# A minibinder against NIF3, side chain by side chain

The target is NGG1p interacting factor NIF3 from Actinomycetes, possibly a single domain of the protein. The site is an alanine-rich helix and its flanking loops, a surface of small side chains and accessible backbone. The binder has 94 residues.

Target sequence: MEPMDCLIMYVPTDAAPAVRQAIGDAGAGRLGNYSHCSFSAEGTGRFTPLAGATPAIGAVGSPEEVPETRIEAIYPRSGRNAVVAAALAAHPYETPAFMTFPVDTSLPEGAGTRPEPFPGGRG

Starting binder: GFEELAEFIEALRNGDTEKIKEFLKSKEFRKIFDEFIEIAKKAGFHQQTKILKEAFDDQLEKVLNGEDLSDNNRVAMFVLLGKLYKEEMKKESQ

Structure prediction before any mutation:
């Protein structure tokens, strides 16, 4: 199976649709015959800009709270540059908070057949 | 100038492989690209310029080695260079 990654990105809520569209256009969220698959959860982003920041919101030294959406999507690792680039291009901040990590989307071995013993399982 | 950057962005958008290769091979264009990268870094786009420069260098290496260009990096360059170019043009309209 092709190696897969997951992107998690925190986006001001009003920009979340643009980011979802951009990463889907770049190949994220292709699951069989469905495209642009993702999950989003709304919340509050918090940060304090430091000296040298060029903040889109707030002022240096002042704590800020903004409505943000956490976006989650999986994609083939071979396309990670296009997906991450699309997310960064669509994001309104110069330094978006995000992470990527490998995920295993394969079916368990032996599903619907004989189960494998667990480690140490022959009690 | 930035006219060459706009032409390169259009070639990336269209997937015009031969034009993309011509830009990549051009020593003059590579200097223009590097100068633009420095402008974008000074504007705070450190993550974006890192990915963009790495994608550009990878494509250049492929051209010089006679390898096919990476479509993954073509898309990455198109979206990032397009974004950064647009941000620079906003400064001119102020």
């Amino acid at each position: 199976m092709e190696p897969m990654d997951c992107l998690i990105m925190y986006v001001p809520t009003d920009a979340a649709p643009a980011v979802r569209q951009a990463i889907g256009d770049a190949g994220a969220g292709r699951l069989g015959n469905y495209s642009h698959c993702s999950f989003s959860a709304e919340g509050t982003g918090r940060f304090t800009p430091l000296a040298g920041a060029t903040p889109a919101i707030g002022a240096v030294g002042s704590p800020e709270e903004v409505p943000e959406t956490r976006i989650e999507a999986i994609y083939p690792r071979s396309g990670r540059n296009a997906v991450v680039a699309a997310a960064l291009a669509a994001h309104p901040y110069e330094t978006p908070a995000f992470m990527t990590f490998p995920v295993d989307t394969s079916l368990p071995e032996g599903a619907g057949t004989r189960p494998e013993p667990f480690p140490g399982g022959r009690g | 100038g930035f006219e060459e950057l706009a032409e390169f962005i259009e070639a990336l958008r269209n997937g015009d492989t031969e034009k993309i290769k011509e830009f990549l091979k051009s020593k003059e264009f590579r200097k223009i690209f590097d100068e633009f990268i420095e402008i974008a870094k000074k504007a705070g786009f450190h993550q974006q310029t890192k990915i963009l420069k790495e994608a550009f260098d990878d494509q250049l290496e492929k051209v010089l080695n006679g390898e096919d260009l990476s479509d993954n990096n073509r898309v990455a360059m198109f979206v990032l260079l397009g974004k950064l170019y647009k941000e620079e043009m906003k400064k001119e309209s102020q």

All structures and outcomes here are computed, and none is measured in a lab. Initially, binder helix 5 lies along the target helix, from target Asn81 to Ala89. Binder helix 4 and the loop before it meet the target loop that carries Glu94, Thr95 and Pro96.

## Helix 5 along the target helix

The first substitution, A76Q, replaces a binder alanine that rests against target Asn81. The variant is predicted to bind far worse than the start. It has no reliable placement on the target, but a reasonable inference is that the helices sit too close here to admit a glutamine.

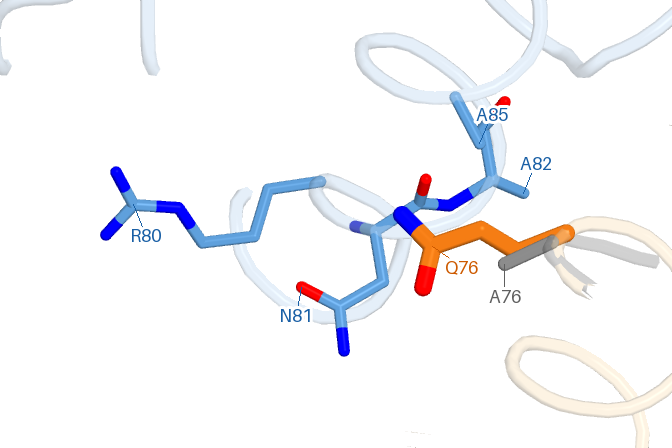
A76Q overlaid on the earlier pose near target Arg80, Asn81, Ala82 and Ala85, with the old side chain gray, the new one orange and target residues blue. Dashes in these pictures mark polar contacts in a single prediction; the text goes by what most predictions agree on, which may be fewer bonds.

N72M changes binder Asn72, which hydrogen-bonds to the backbone of target Ser78 and Ala82 and lies against Gly79 and Asn81. The modelled interaction gets much weaker. Methionine touches target Gly79 and Ala82, but the hydrogen bonds are gone, and nonpolar contact probably cannot make up for them.

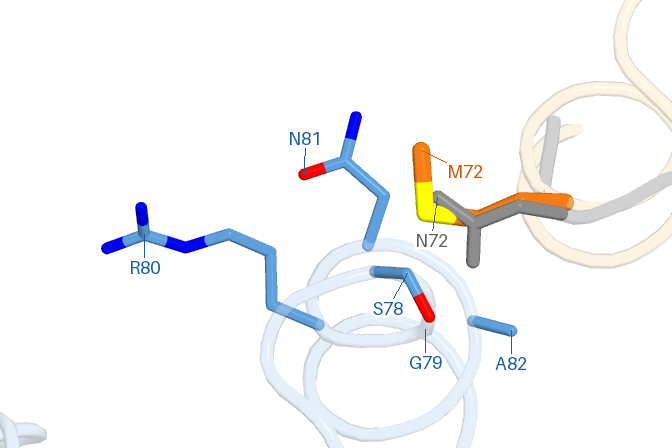
N72M beside target Ser78 through Ala82.

At the other end of the helix, K83W replaces binder Lys83, which leans on target Ala89 and hydrogen-bonds to the backbone of Ala89 and His91. The result is a large predicted loss. Tryptophan only grazes Ala89, and binder Val79 and Leu80 lose that residue too, although binder Asn72 gains packing against target Ser78. The end of a helix exposes carbonyl oxygens, which likely suit an ammonium group better than a bulky ring.

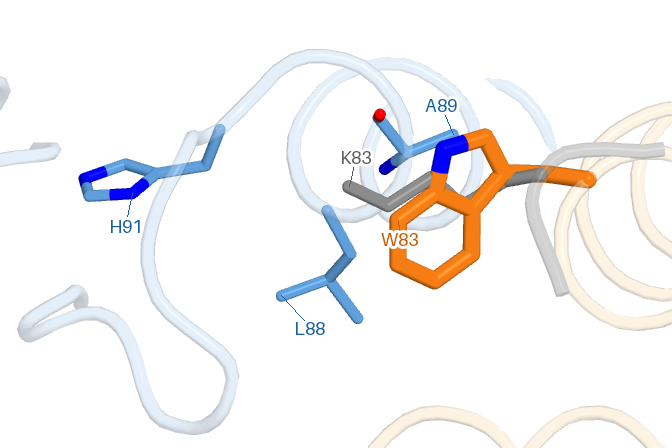
K83W beside target Leu88, Ala89 and His91.

K83A trims the same backbone-bonding lysine to a methyl group. This variant ranks worse than the start. The hydrogen bonds disappear, little contact with target Ala89 remains at this position, and binder Val79 loses Ala89, while binder Gln48 picks up target Leu88. Since alanine adds no bulk, the lysine's own interactions appear to matter.

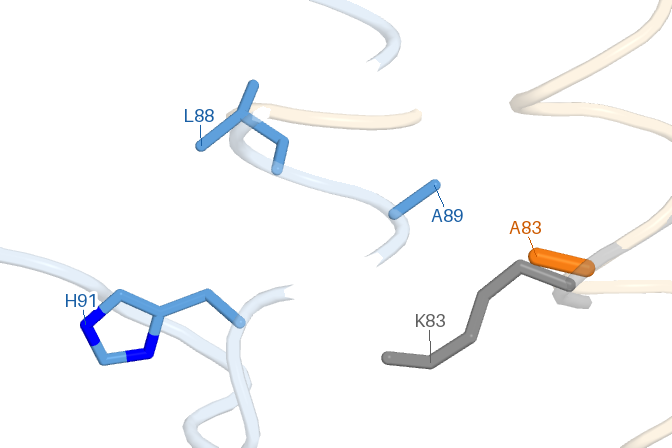
K83A with target Leu88, Ala89 and His91.

K83L puts a branched hydrocarbon where that lysine meets target Ala89 and His91. The predicted effect is strongly negative, and the docking becomes uncertain. Like alanine, leucine has no side-chain donor, and its bulk may impose a further cost.

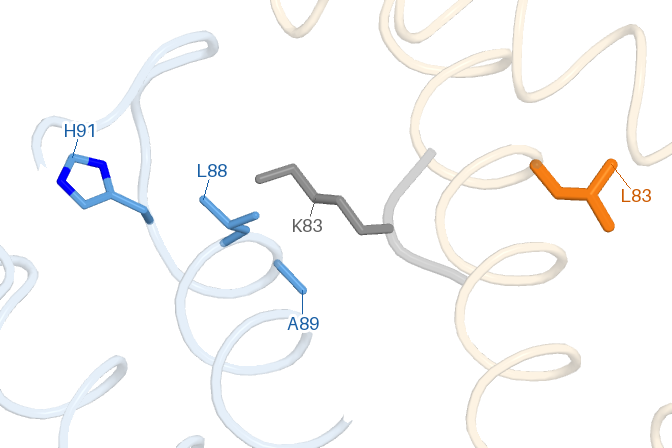
K83L overlaid on the earlier pose near target Leu88, Ala89 and His91.

The next variant pairs I51L with N72R. Binder Ile51, on helix 4, brushes target Val84 and Leu88, while Asn72 bonds to the target backbone at Ser78 and Ala82. The pair ranks far worse, so the start remains the best design so far. There is no dependable pose to inspect. I suspect the long arginine, given the methionine result, but this variant cannot separate the two substitutions.

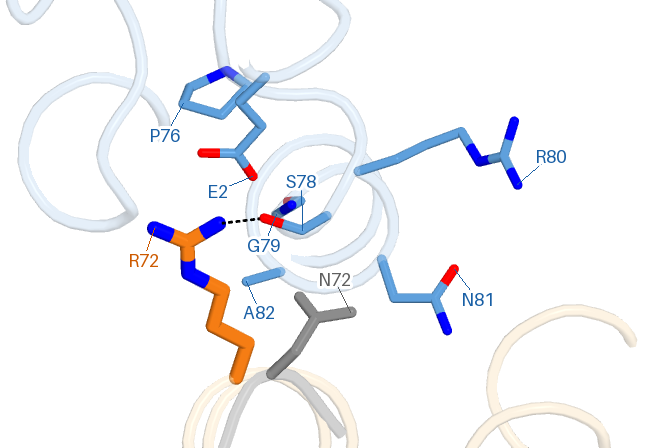
N72R among target Glu2, Pro76 and Ser78 through Ala82.

## The Glu94 loop and the middle of the site

F45Y adds a hydroxyl to the binder loop residue whose ring lies against target Glu94. The variant is predicted to bind better and becomes the best design so far. Tyrosine keeps that contact, and binder Gln48 now reaches target Leu88. A more polar ring may be a better neighbor for a carboxylate, although no new hydrogen bond appears to explain the gain.

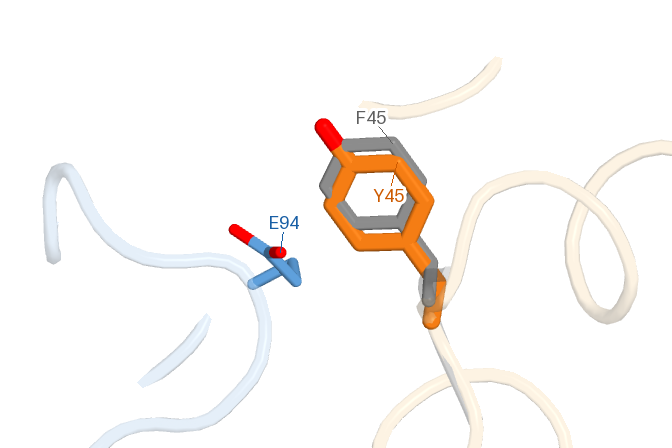
F45Y beside target Glu94.

With Tyr45 in place, V79L lengthens a binder side chain that sits against target Ala85 and Ala89. The modelled interaction gets stronger, and Leu79 is carried forward with Tyr45. The leucine settles against target Ala86 instead. Alanines project very little, so the extra reach plausibly fills the space between the helices better.

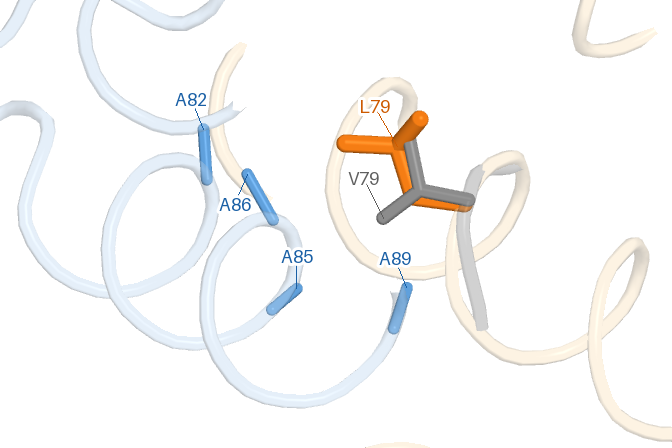
V79L with target Ala82, Ala85, Ala86 and Ala89.

I51D introduces an acid where binder Ile51 lightly touches target Val84 and Leu88. The predicted loss is large, and no trustworthy arrangement of the complex emerges. A charge is probably costly beside these nonpolar residues, and aspartate may also destabilize binder helix 4.

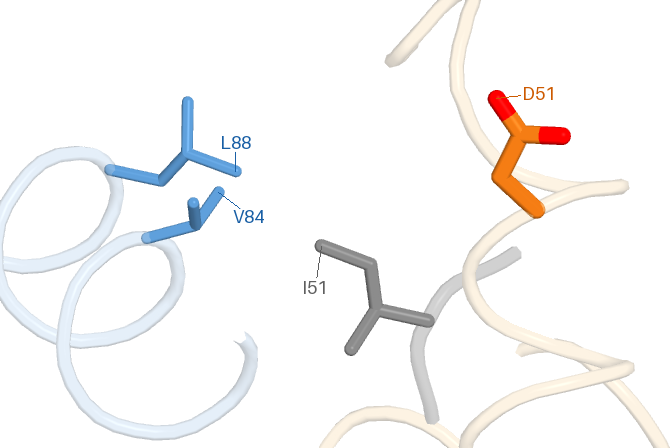
I51D overlaid on the earlier pose near target Val84 and Leu88.

One turn along, A55L enlarges binder Ala55, which makes no consistent contact with the target. The ranking is essentially unchanged, and the substitution is not kept. Leucine reaches target Asn81, while binder Asn72 stops packing there and trades its backbone hydrogen bond from target Ser78 to Gly79. Binder Leu80 shifts from target Ala89 to Leu88. These exchanges seem to cancel.

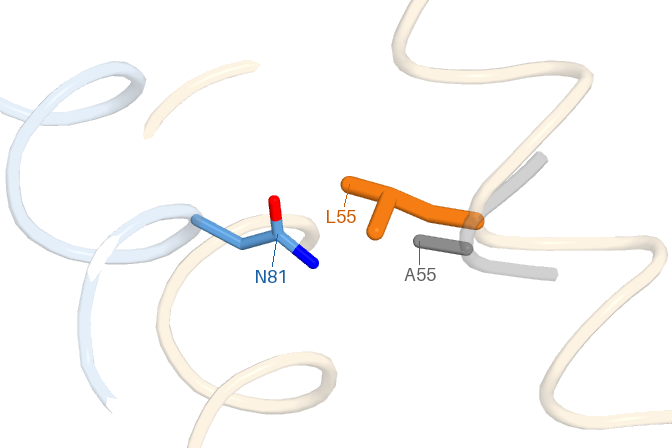
A55L beside target Asn81.

Y45D swaps the binder ring resting on target Glu94 for a short carboxylate. This is predicted to bind far worse than the best design so far. Two negative charges now sit close together, and their repulsion likely disturbs the neighborhood. Binder Gln47 loses target Thr95 and its hydrogen bond to the Pro96 backbone, touching Phe98 instead, and binder Leu80 loses target Ala89.

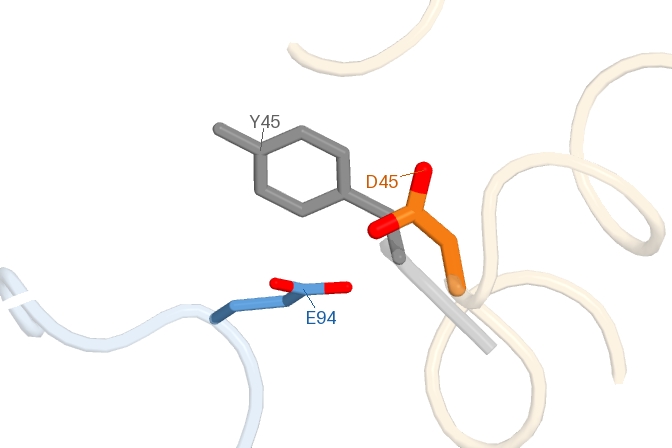
Y45D beside target Glu94.

## The center and ends of helix 5

L79V and L80Y together alter the binder leucines that cover target Ala86 (Leu79) and Ala85 and Ala89 (Leu80). The variant ranks far worse, with its position on the target unresolved. Valine at 79 supported a defined interface earlier, so the tyrosine is the likelier cause, perhaps because its ring is too large for the gap between the helices.

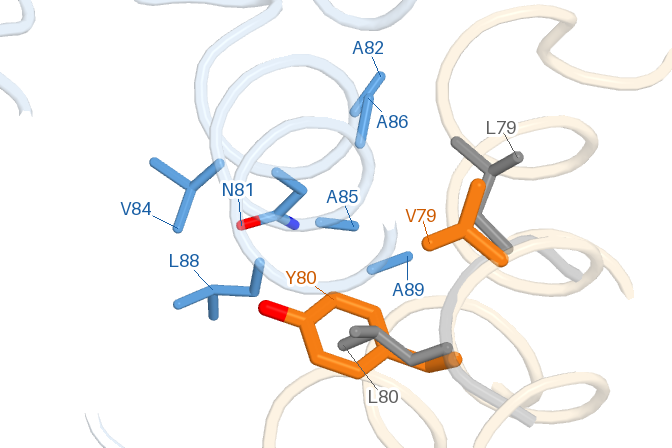
L79V and L80Y along the target helix, including Ala85, Ala86, Leu88 and Ala89.

N72L replaces an asparagine that, in the best design so far, hydrogen-bonds to the backbone of target Ser78, Asn81 and Ala82 and contacts Gly79 and Asn81. The modelled interaction weakens sharply, leaving no credible pose. Leucine is close to asparagine in size and shape, which points to the missing amide as the problem.

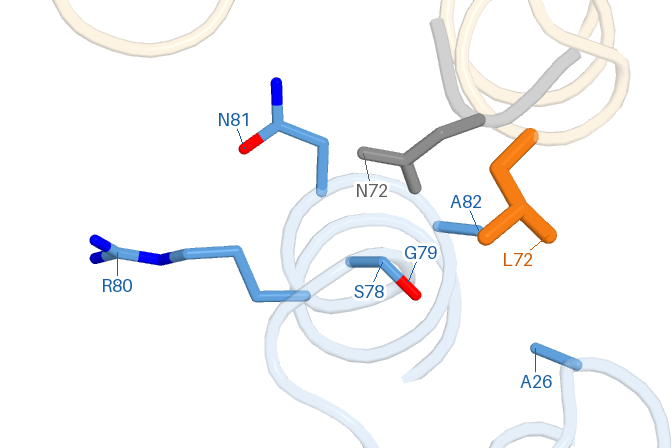
N72L overlaid on the earlier pose near target Ala26 and Ser78 through Ala82.

K83W is now tested alongside Tyr45 and Leu79, where binder Lys83 still bonds to the backbone of target Ala89 and His91. The predicted effect is again strongly negative. This time tryptophan lies against Ala89 and hydrogen-bonds to its backbone, but the His91 bond is absent. Binder Asn72 loses target Asn81 and binder Leu80 loses Ala89, while binder Gln47 and Ile51 gain target Phe98 and Val84, respectively. A rigid, neutral donor apparently cannot stand in for lysine.

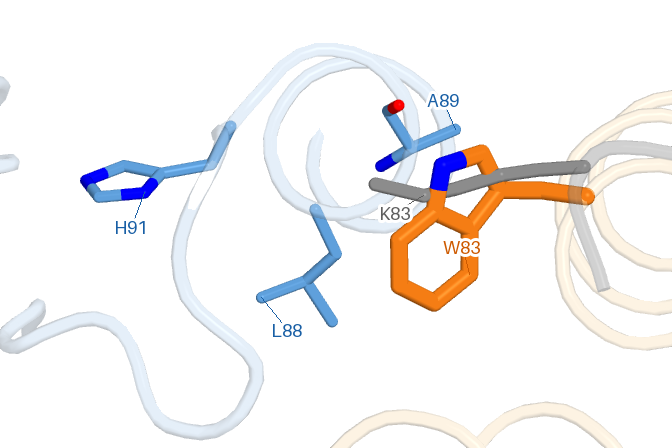
K83W with target Leu88, Ala89 and His91.

N72H with L79A changes both the binder asparagine at the start of the target helix and the leucine on target Ala86. The pair is predicted to bind worse. Histidine lies against target Ser78 and Gly79 without hydrogen bonds, and alanine only skims target Ala85, Ala86 and Ala89. Either substitution could account for the loss, and neither is kept.

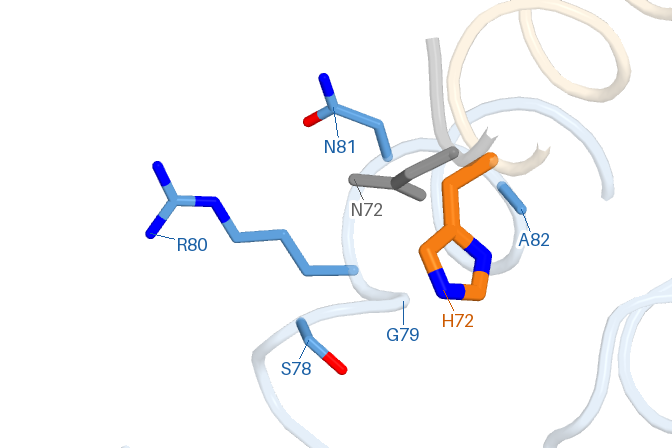
N72H beside target Ser78 through Ala82.

## Helix 4 at the flank

I51L and A55L are combined on binder helix 4, where Ile51 grazes target Val84 and Leu88 and Ala55 has no regular partner. The result is a predicted gain, and both are kept. Leu51 lightly touches target Asn81 and Val84, and Leu55 rests on Asn81. Binder Asn72 gains packing on target Ala82 but gives up its Ser78 hydrogen bond and its packing on Asn81, while binder Leu80 moves from target Ala89 to Leu88.

A55L alone made no real difference, so adding I51L tips the balance, possibly by letting the helices seat differently. Whether it would help without Leu55 is untested.

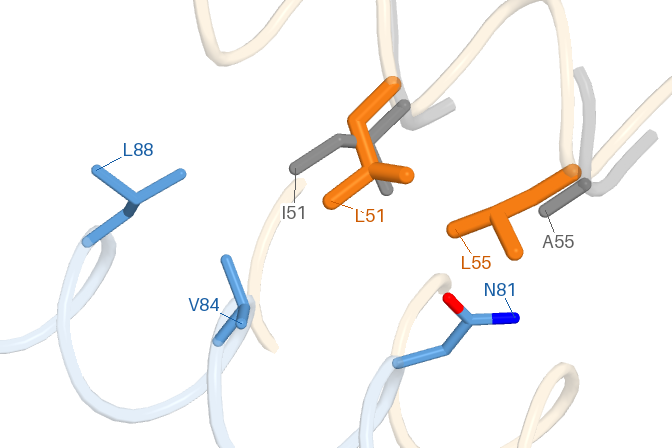
I51L and A55L with target Asn81, Val84 and Leu88.

## The whole interface

The best design overall carries F45Y, I51L, A55L and V79L. It ranks far better than the start, and its interface is predicted with confidence.

Final binder: GFEELAEFIEALRNGDTEKIKEFLKSKEFRKIFDEFIEIAKKAGYHQQTKLLKELFDDQLEKVLNGEDLSDNNRVAMFLLLGKLYKEEMKKESQ

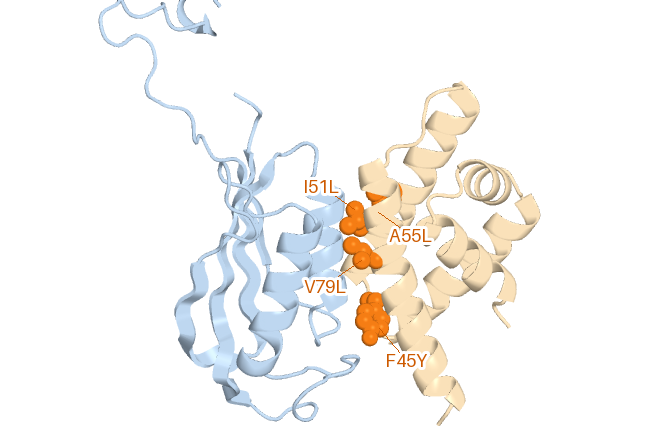
The final complex, with the target pale blue, the binder pale orange and side chains that differ from the start as orange spheres.

The predictions favor a binder that hydrogen-bonds to backbone at both ends of the target helix. Binder Asn72 supplies a compact amide at target Asn81 and Ala82, and binder Lys83 a flexible, charged donor at target Ala89 and His91. Every variant that replaces either ranks worse.

Between those ends, they favor nonpolar side chains of the right size: alanine at binder position 76, leucines at 79 and 80 over target Ala85, Ala86 and Leu88, and the binder's Leu51 and Leu55 together on the flank. Against target Glu94 they favor an aromatic ring at binder position 45, with tyrosine ahead of phenylalanine.

Other contacts belong to the modelled interface but are never varied. Binder Gln47 and Gln48 bond to the backbone of target Pro96 and Glu94, binder Asn73 bonds to target Asn81, binder Val75 covers target Ala82, and the backbone of binder Ala43 bonds to target Thr54.

On the binder, the predictions argue against aspartate at 45 or 51, a long side chain at 76, probably a large ring at 80, and trading the hydrogen bonds at 72 or 83 for hydrophobic contact.